# Editing a minibinder against an Actinoplanes sigma factor

The target is a sigma-70 family RNA polymerase sigma factor from Actinoplanes, possibly a single domain.

Target sequence: MRYPTAHAKSDTRMKELIETHRLPLVRFVLHLTQGEHHTAEDIVQETIIRAWQSQERLPDDEEGIRRWLRTVAHRLLIDHVRRQKVRRSDLSANVEGDQPGRSDDVSSTVVAADSFRQALSDLAFPQRQVIDEIFVRNRTTREVADLLNIPIGTVRSRQHYAIQALRQAMLG

Starting binder: MDLVEKAKEEAKKYFGGKPSPLYVGLFLYVLFQAIKQGVKSEEELKKVAKRAIKKIKELEKEEE

In silico complex, binder last:
Amino acid sequence: MRYPTAHAKSDTRMKELIETHRLPLVRFVLHLTQGEHHTAEDIVQETIIRAWQSQERLPDDEEGIRRWLRTVAHRLLIDHVRRQKVRRSDLSANVEGDQPGRSDDVSSTVVAADSFRQALSDLAFPQRQVIDEIFVRNRTTREVADLLNIPIGTVRSRQHYAIQALRQAMLG
Amino acid sequence: MDLVEKAKEEAKKYFGGKPSPLYVGLFLYVLFQAIKQGVKSEEELKKVAKRAIKKIKELEKEEE
Repeated sequence: MRYPTAHAKSDTRMKELIETHRLPLVRFVLHLTQGEHHTAEDIVQETIIRAWQSQERLPDDEEGIRRWLRTVAHRLLIDHVRRQKVRRSDLSANVEGDQPGRSDDVSSTVVAADSFRQALSDLAFPQRQVIDEIFVRNRTTREVADLLNIPIGTVRSRQHYAIQALRQAMLG
Repeated sequence: MDLVEKAKEEAKKYFGGKPSPLYVGLFLYVLFQAIKQGVKSEEELKKVAKRAIKKIKELEKEEE
């Protein structure tokens, strides 16, 4: 057998799955890839191939299948972008299992946003708080110092070390 | 109108030629927080984007 593809005897179930879930999955992945059609098509295709390979582990209900497909597609997207960037972007965070170690120099706003959110959640609260006050609440370092009742030098050092930590976490 | 897509367009506008994962990530984080906190129009989101890019450029100069 040259390709152990979708030629199994359960093709009817998998054809119904594809008919029901392919378009919603395409829309989901296109949203994540900012309309990069080639990348989205590749991710969806690989997701469907993995669904064929894992037929016996698929949930029996439509919502479960939808969640399974979205979870796999999201992981494949992260792996795809990391293959196109310098190194693994996460140094410690992992779902159960191994992480891909390849990377290329292709930037993606979806991966950048997801990586930033993950890195921010790993900061100590005082550092995360300062980042939120300065950038999300659009405050000056003096305003943050007054709000938090801390020295302005402490605000500046917290921002500095927070940015350094975020940069390191996102460089991989 | 999809504000999440507009936020991504704003990111491409400011970072498309010189991508920095840190700055792109920070910029999008700010815009997504604004949407969660009730920004409802593209005009409001553009104002958030302009404030965010100003802060990020200040940060970028301090790092040089």

All structures and binding effects described here come from computation, not from experiment.

## Variant 1

With Y29K, F32Y and R51M, the binder is predicted to bind much more weakly. No reliable pose emerges. In the starting design, helix 2 rests Y29 against the target's F116, L120 and V136 and hydrogen-bonds it to D132, while F32 only grazes A113. Losing the Y29 ring is a plausible cause, though not an isolated one.

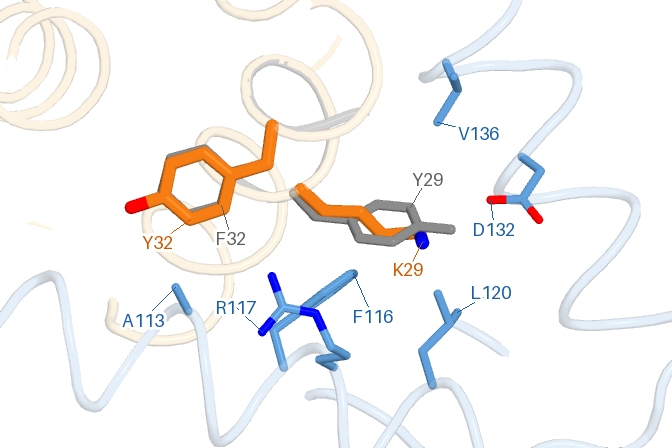
Y29K and F32Y overlaid on the earlier pose near target F116 and D132, with old side chains gray, new ones orange and target residues blue. Each close-up shows one of several predicted models, with close polar atoms joined by dashes; the text follows the consensus of the predictions, so the two can differ.

## Variant 2

K12E, L26A, L59F and E63L sharply reduce predicted binding. The complex cannot be modelled with confidence. Alanine probably cannot fill L26's place against target F116 and F135. In helix 3, phenylalanine adds bulk beside target I163, and leucine cannot replace E63's salt bridge to target R167.

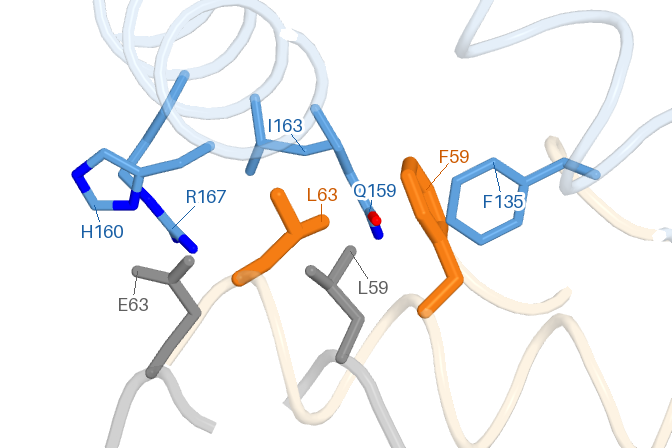
L59F and E63L overlaid on the earlier pose near target I163 and R167.

## Variant 3

After E5D, K12M and V24Q, predicted binding is reduced. Positions 5 and 12, in helix 1, make no lasting contact before or after. In helix 2, V24 lies against target T109 and A112; glutamine hydrogen-bonds to T109 but leaves A112, and the pose moves. This small patch may prefer a compact nonpolar group.

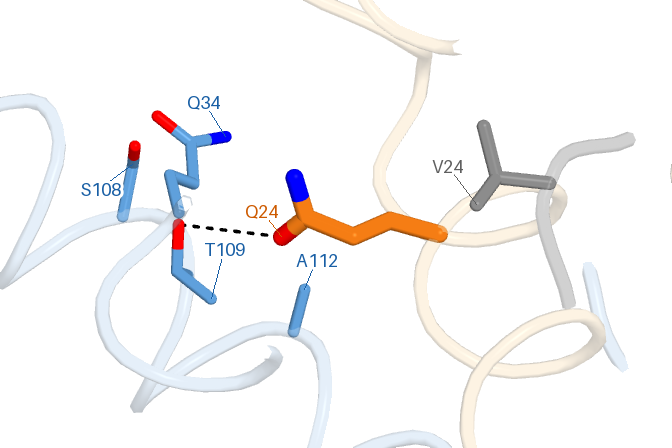
V24Q with target T109 and A112.

## Variant 4

The variant carrying L26F, L28W, F32L and R51K is predicted to bind far more weakly. F26 keeps target F116 and F135 and adds I163 and L166. However, W28 leaves leucine's place at target T109 and A113 for Q45, and the repositioned binder loses Y23's hydrogen bond to R167. The larger rings may force this rearrangement. The starting design remains the current lead.

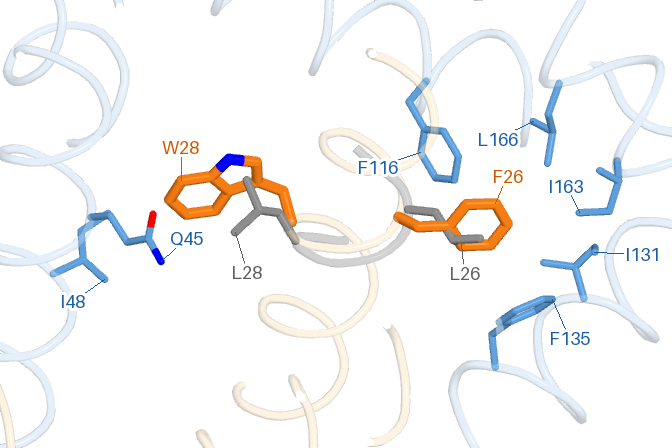
L26F and L28W near target Q45, F116 and F135, with the old binder overlaid on the new pose.

## Variant 5

S20D, V30I and R51M together improve predicted binding. Position 20, in the loop before helix 2, goes from no stable contact to a salt bridge with target R167. I30 keeps target F135 but leaves V136, and M51 only brushes N138. As the pose adjusts, binder D2 pairs with target R50, K12 meets V106 and L22 reaches M170.

The D20 charge pair is an appealing explanation, although the edits are not tested separately. All three carry forward into the current lead.

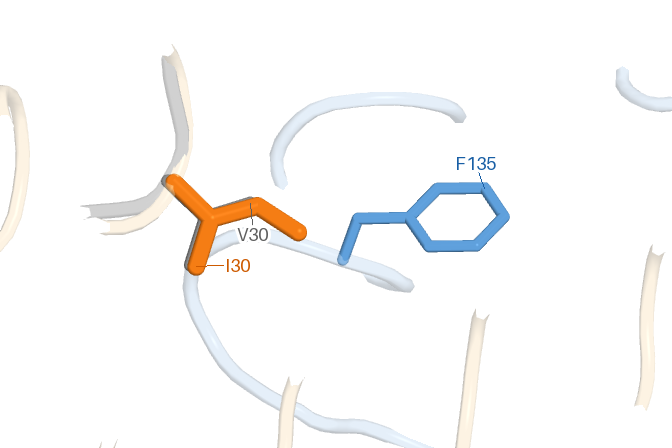
V30I beside target F135, with the old binder overlaid on the new pose.

## Variant 6

With L28I, K55E and E62N, predicted binding is greatly reduced. In helix 3, K55 lies along target F135 and N138 and donates a hydrogen bond to the R139 backbone. Glutamate cannot donate that bond and retains only F135. I28 also loses target T109, and N62 gives up a marginal contact with Q159.

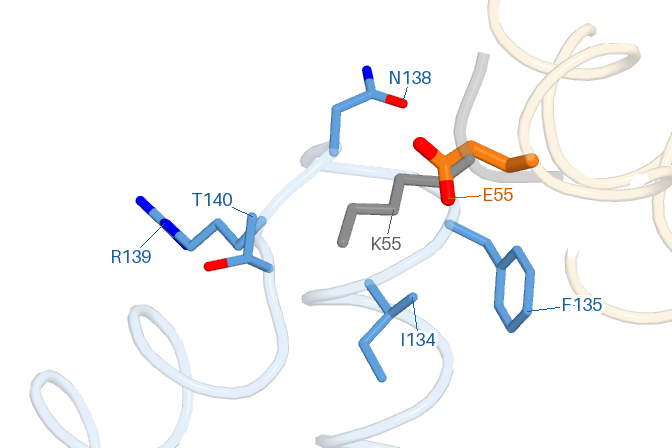
K55E with target F135, N138 and R139.

## Variant 7

Given K12L, K18N, K36A and S41T, the binder is predicted to bind more tightly. L12 keeps target V106 and adds D105; leucine may suit the valine surface better than lysine does. N18 skims target W68, T71 and V72, A36 drops lysine's contact with W52, and position 41 stays off the interface.

The pose shifts, bringing binder D20 against target T71 and P21 against R75 and I78. This new packing may outweigh the loss of the D2 salt bridge and Y23 hydrogen bond. These edits all join the current lead.

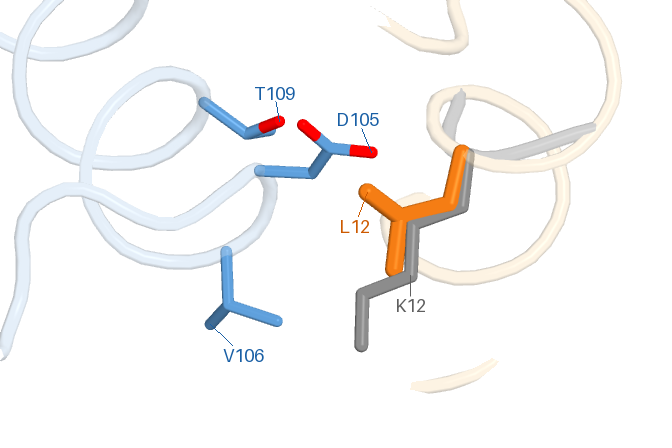
K12L near target D105 and V106, with the old binder overlaid on the new pose.

## Variant 8

L22M, E62D and E63R leave predicted binding much reduced. Near the start of helix 2, L22 nestles among target F116, I163, L166, R167 and M170; methionine loses F116. R63 replaces a salt bridge with a positive charge beside target R167, which is probably repulsive. Binder Y23 regains its hydrogen bond, but P21 comes away from the target.

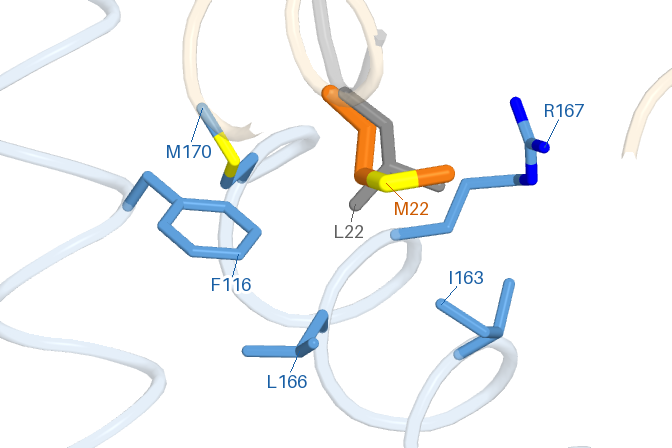
L22M near target F116, L166 and M170, with the old binder overlaid on the new pose.

## Variant 9

The combination of L26V, Y29F and E63K is predicted to bind far more weakly. V26 and F29 keep their hydrophobic partners, but without the hydroxyl, position 29 cannot hydrogen-bond to target D132. K63 again sets like charges together at target R167. Either polar change could matter, as could a shift that separates binder L12 from target V106.

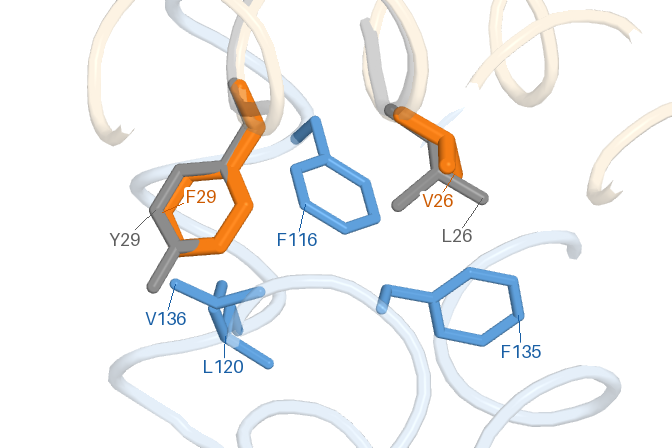
Y29F and L26V near target F116 and F135, with the old binder overlaid on the new pose.

## Variant 10

Predicted binding with I30N, K55R, L59K and E63D is strongly reduced. The variant has no dependable pose. I30 and L59 both cover target F135 in the current lead, so polar replacements probably suit that ring poorly. R55 and D63 preserve charge but alter reach, and their effects cannot be separated from the rest.

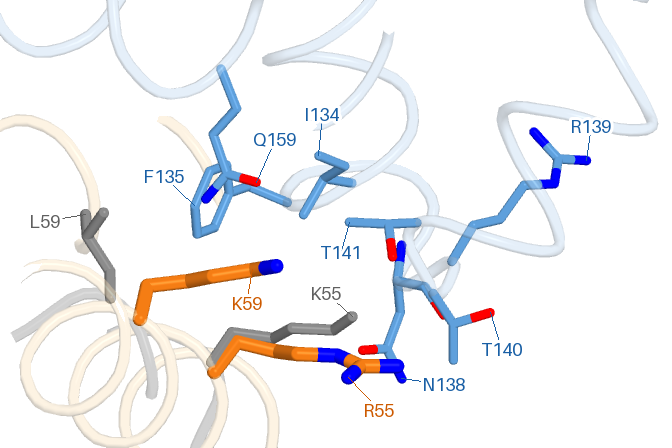
K55R and L59K overlaid on the earlier pose near target F135 and N138.

## Variant 11

L26F, Y29W and Q33V give a binder predicted to bind much more weakly. Both new rings reach target I131, and V33 keeps glutamine's contact with V136, but W29 lacks the hydrogen bond to D132. The binder moves, and L12 and P21 lose target V106 and R75. As in variant 4, extra packing at position 26 may come at a cost elsewhere.

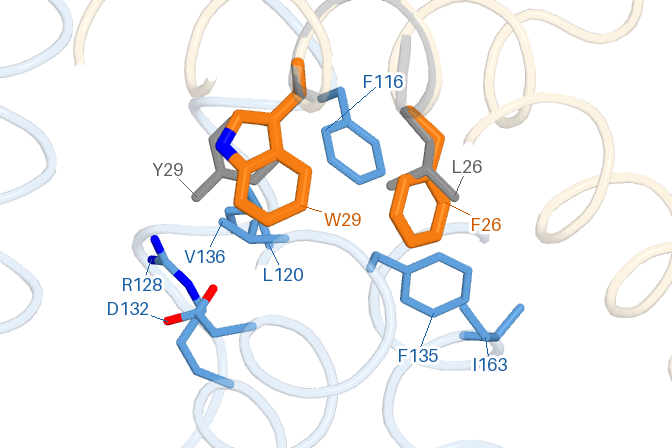
Y29W and L26F near target F116, D132 and F135, with the old binder overlaid on the new pose.

## Variant 12

Under P21Y, Y29L, E60I and E64G, predicted binding is steeply reduced. Y21 trades proline's contacts with target R75 and I78 for H74, S108 and A112, hydrogen-bonding to H74. L29 preserves the hydrophobic contacts but cannot bond to target D132. I60 and G64 both leave target R67, removing E60's salt bridge. These lost polar interactions may outweigh the new one.

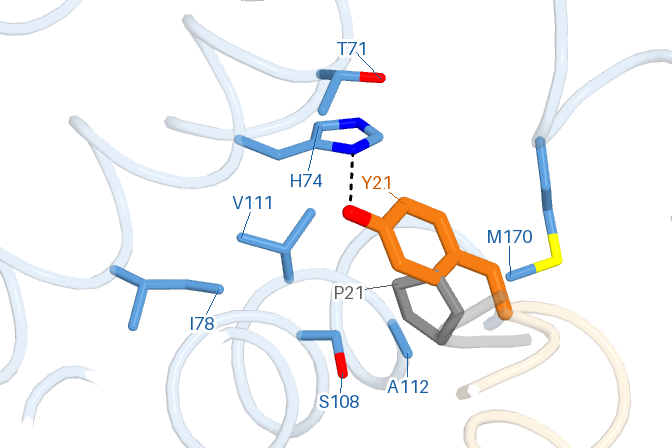
P21Y with target H74, S108 and A112.

## Variant 13

With A11L, D20S and L22F, the design is predicted to bind far more weakly. F22 meets the same residues as leucine, and L11 loses only a faint contact with target T109. S20 gives up target T71 and the R167 salt bridge, consistent with aspartate helping in variant 5. Added bulk might also drive the shift that takes binder L12 off the target.

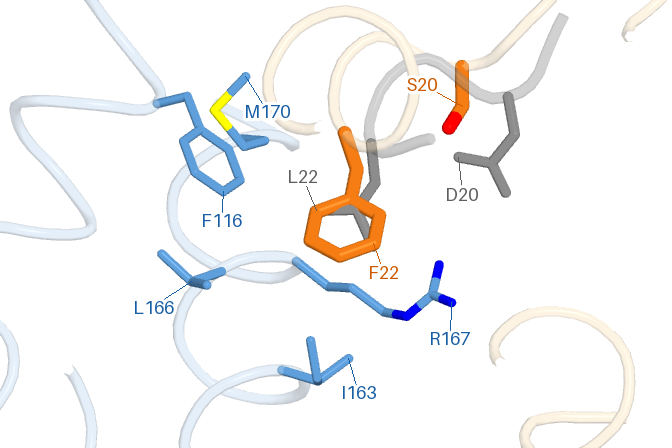
L22F and D20S near target F116 and R167, with the old binder overlaid on the new pose.

## Variant 14

P21R, Y29R, Q37M and E64D markedly reduce predicted binding. R29 forms a salt bridge with target D132 but loses V136, hinting that a polar link alone does not replace tyrosine. R21 leaves target R75 and I78 to hydrogen-bond with S115 and the M170 backbone. M37 and D64 make no stable contacts, and the displaced binder's E60 no longer lies against target R67.

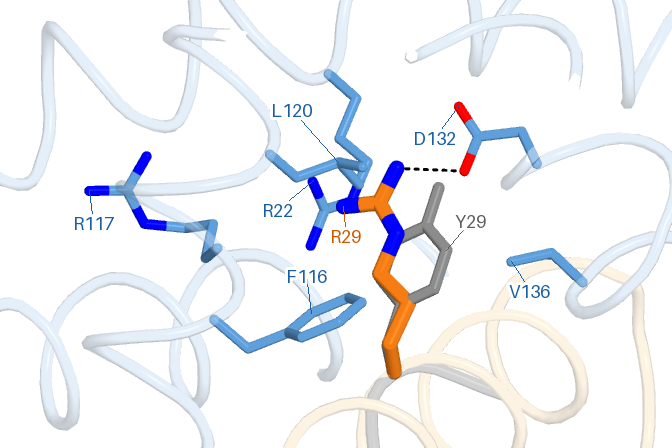
Y29R near target F116, L120 and D132, with the old binder overlaid on the new pose.

## Variant 15

Combining D20S, Y23F and K55V leaves predicted binding heavily reduced. No trustworthy pose is found. Y23 hardly reaches target R167 in the current lead, so the likelier causes are that serine cannot form D20's salt bridge and valine cannot make K55's hydrogen bond.

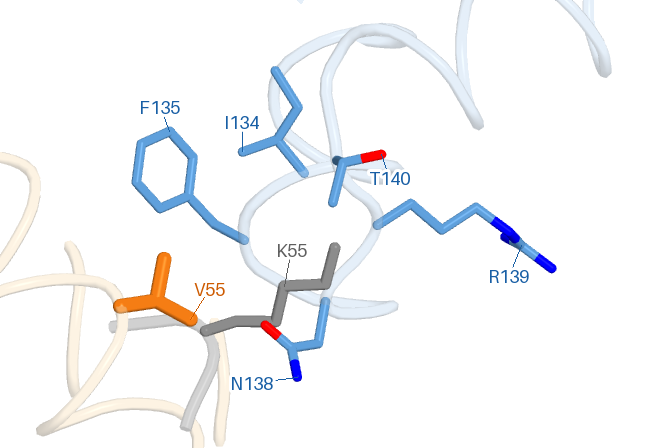
K55V with target F135, N138 and R139.

## Variant 16

With D20E, L26A, I30Y and E62M, the binder is predicted to bind much more weakly. Its placement is too uncertain to assign contacts. E20 keeps the charge but lengthens the side chain. A26 may leave a gap at target F116 and F135, while Y30 may crowd F135.

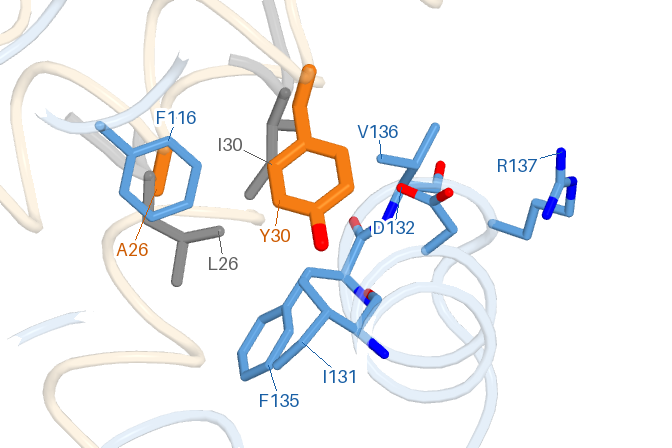
I30Y and L26A overlaid on the earlier pose near target F116 and F135.

## What the predictions favor

Variant 7 is the best design overall, carrying K12L, K18N, S20D, V30I, K36A, S41T and R51M. Its interface is modelled confidently, and it is predicted to bind more tightly than the starting design.

Final binder: MDLVEKAKEEALKYFGGNPDPLYVGLFLYILFQAIAQGVKTEEELKKVAKMAIKKIKELEKEEE

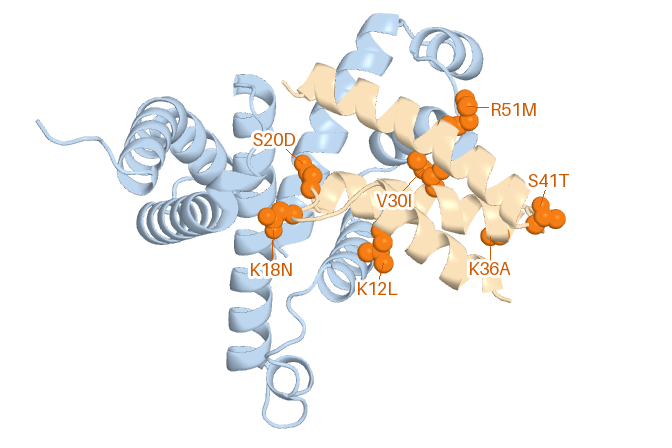
The final complex, with the target pale blue, the binder pale orange and side chains that differ from the start as orange spheres.

Because the edits come in groups, individual preferences are inferences. The predictions favor medium-sized aliphatic side chains at binder positions 22, 26, 30 and 59, covering the target surface around F116, F135 and I163. Tyrosine at 29 combines hydrophobic packing with a hydrogen bond to target D132. Further nonpolar contacts come from binder L12 at target V106, P21 at R75 and I78, V24 at T109 and A112, and L28 at A113.

Around this core, the models favor acidic binder residues facing target arginines: D20 and E63 at R167, and E60 at R67. They also favor K55, which reaches the target's R139 backbone.

The changes to avoid, on these predictions, are positive charge at binder position 63, replacing Y29 or K55, enlarging or shrinking L26, and placing polar side chains at 30 or 59. A new local contact is no guarantee of better predicted binding, especially when the binder shifts and loses contacts elsewhere.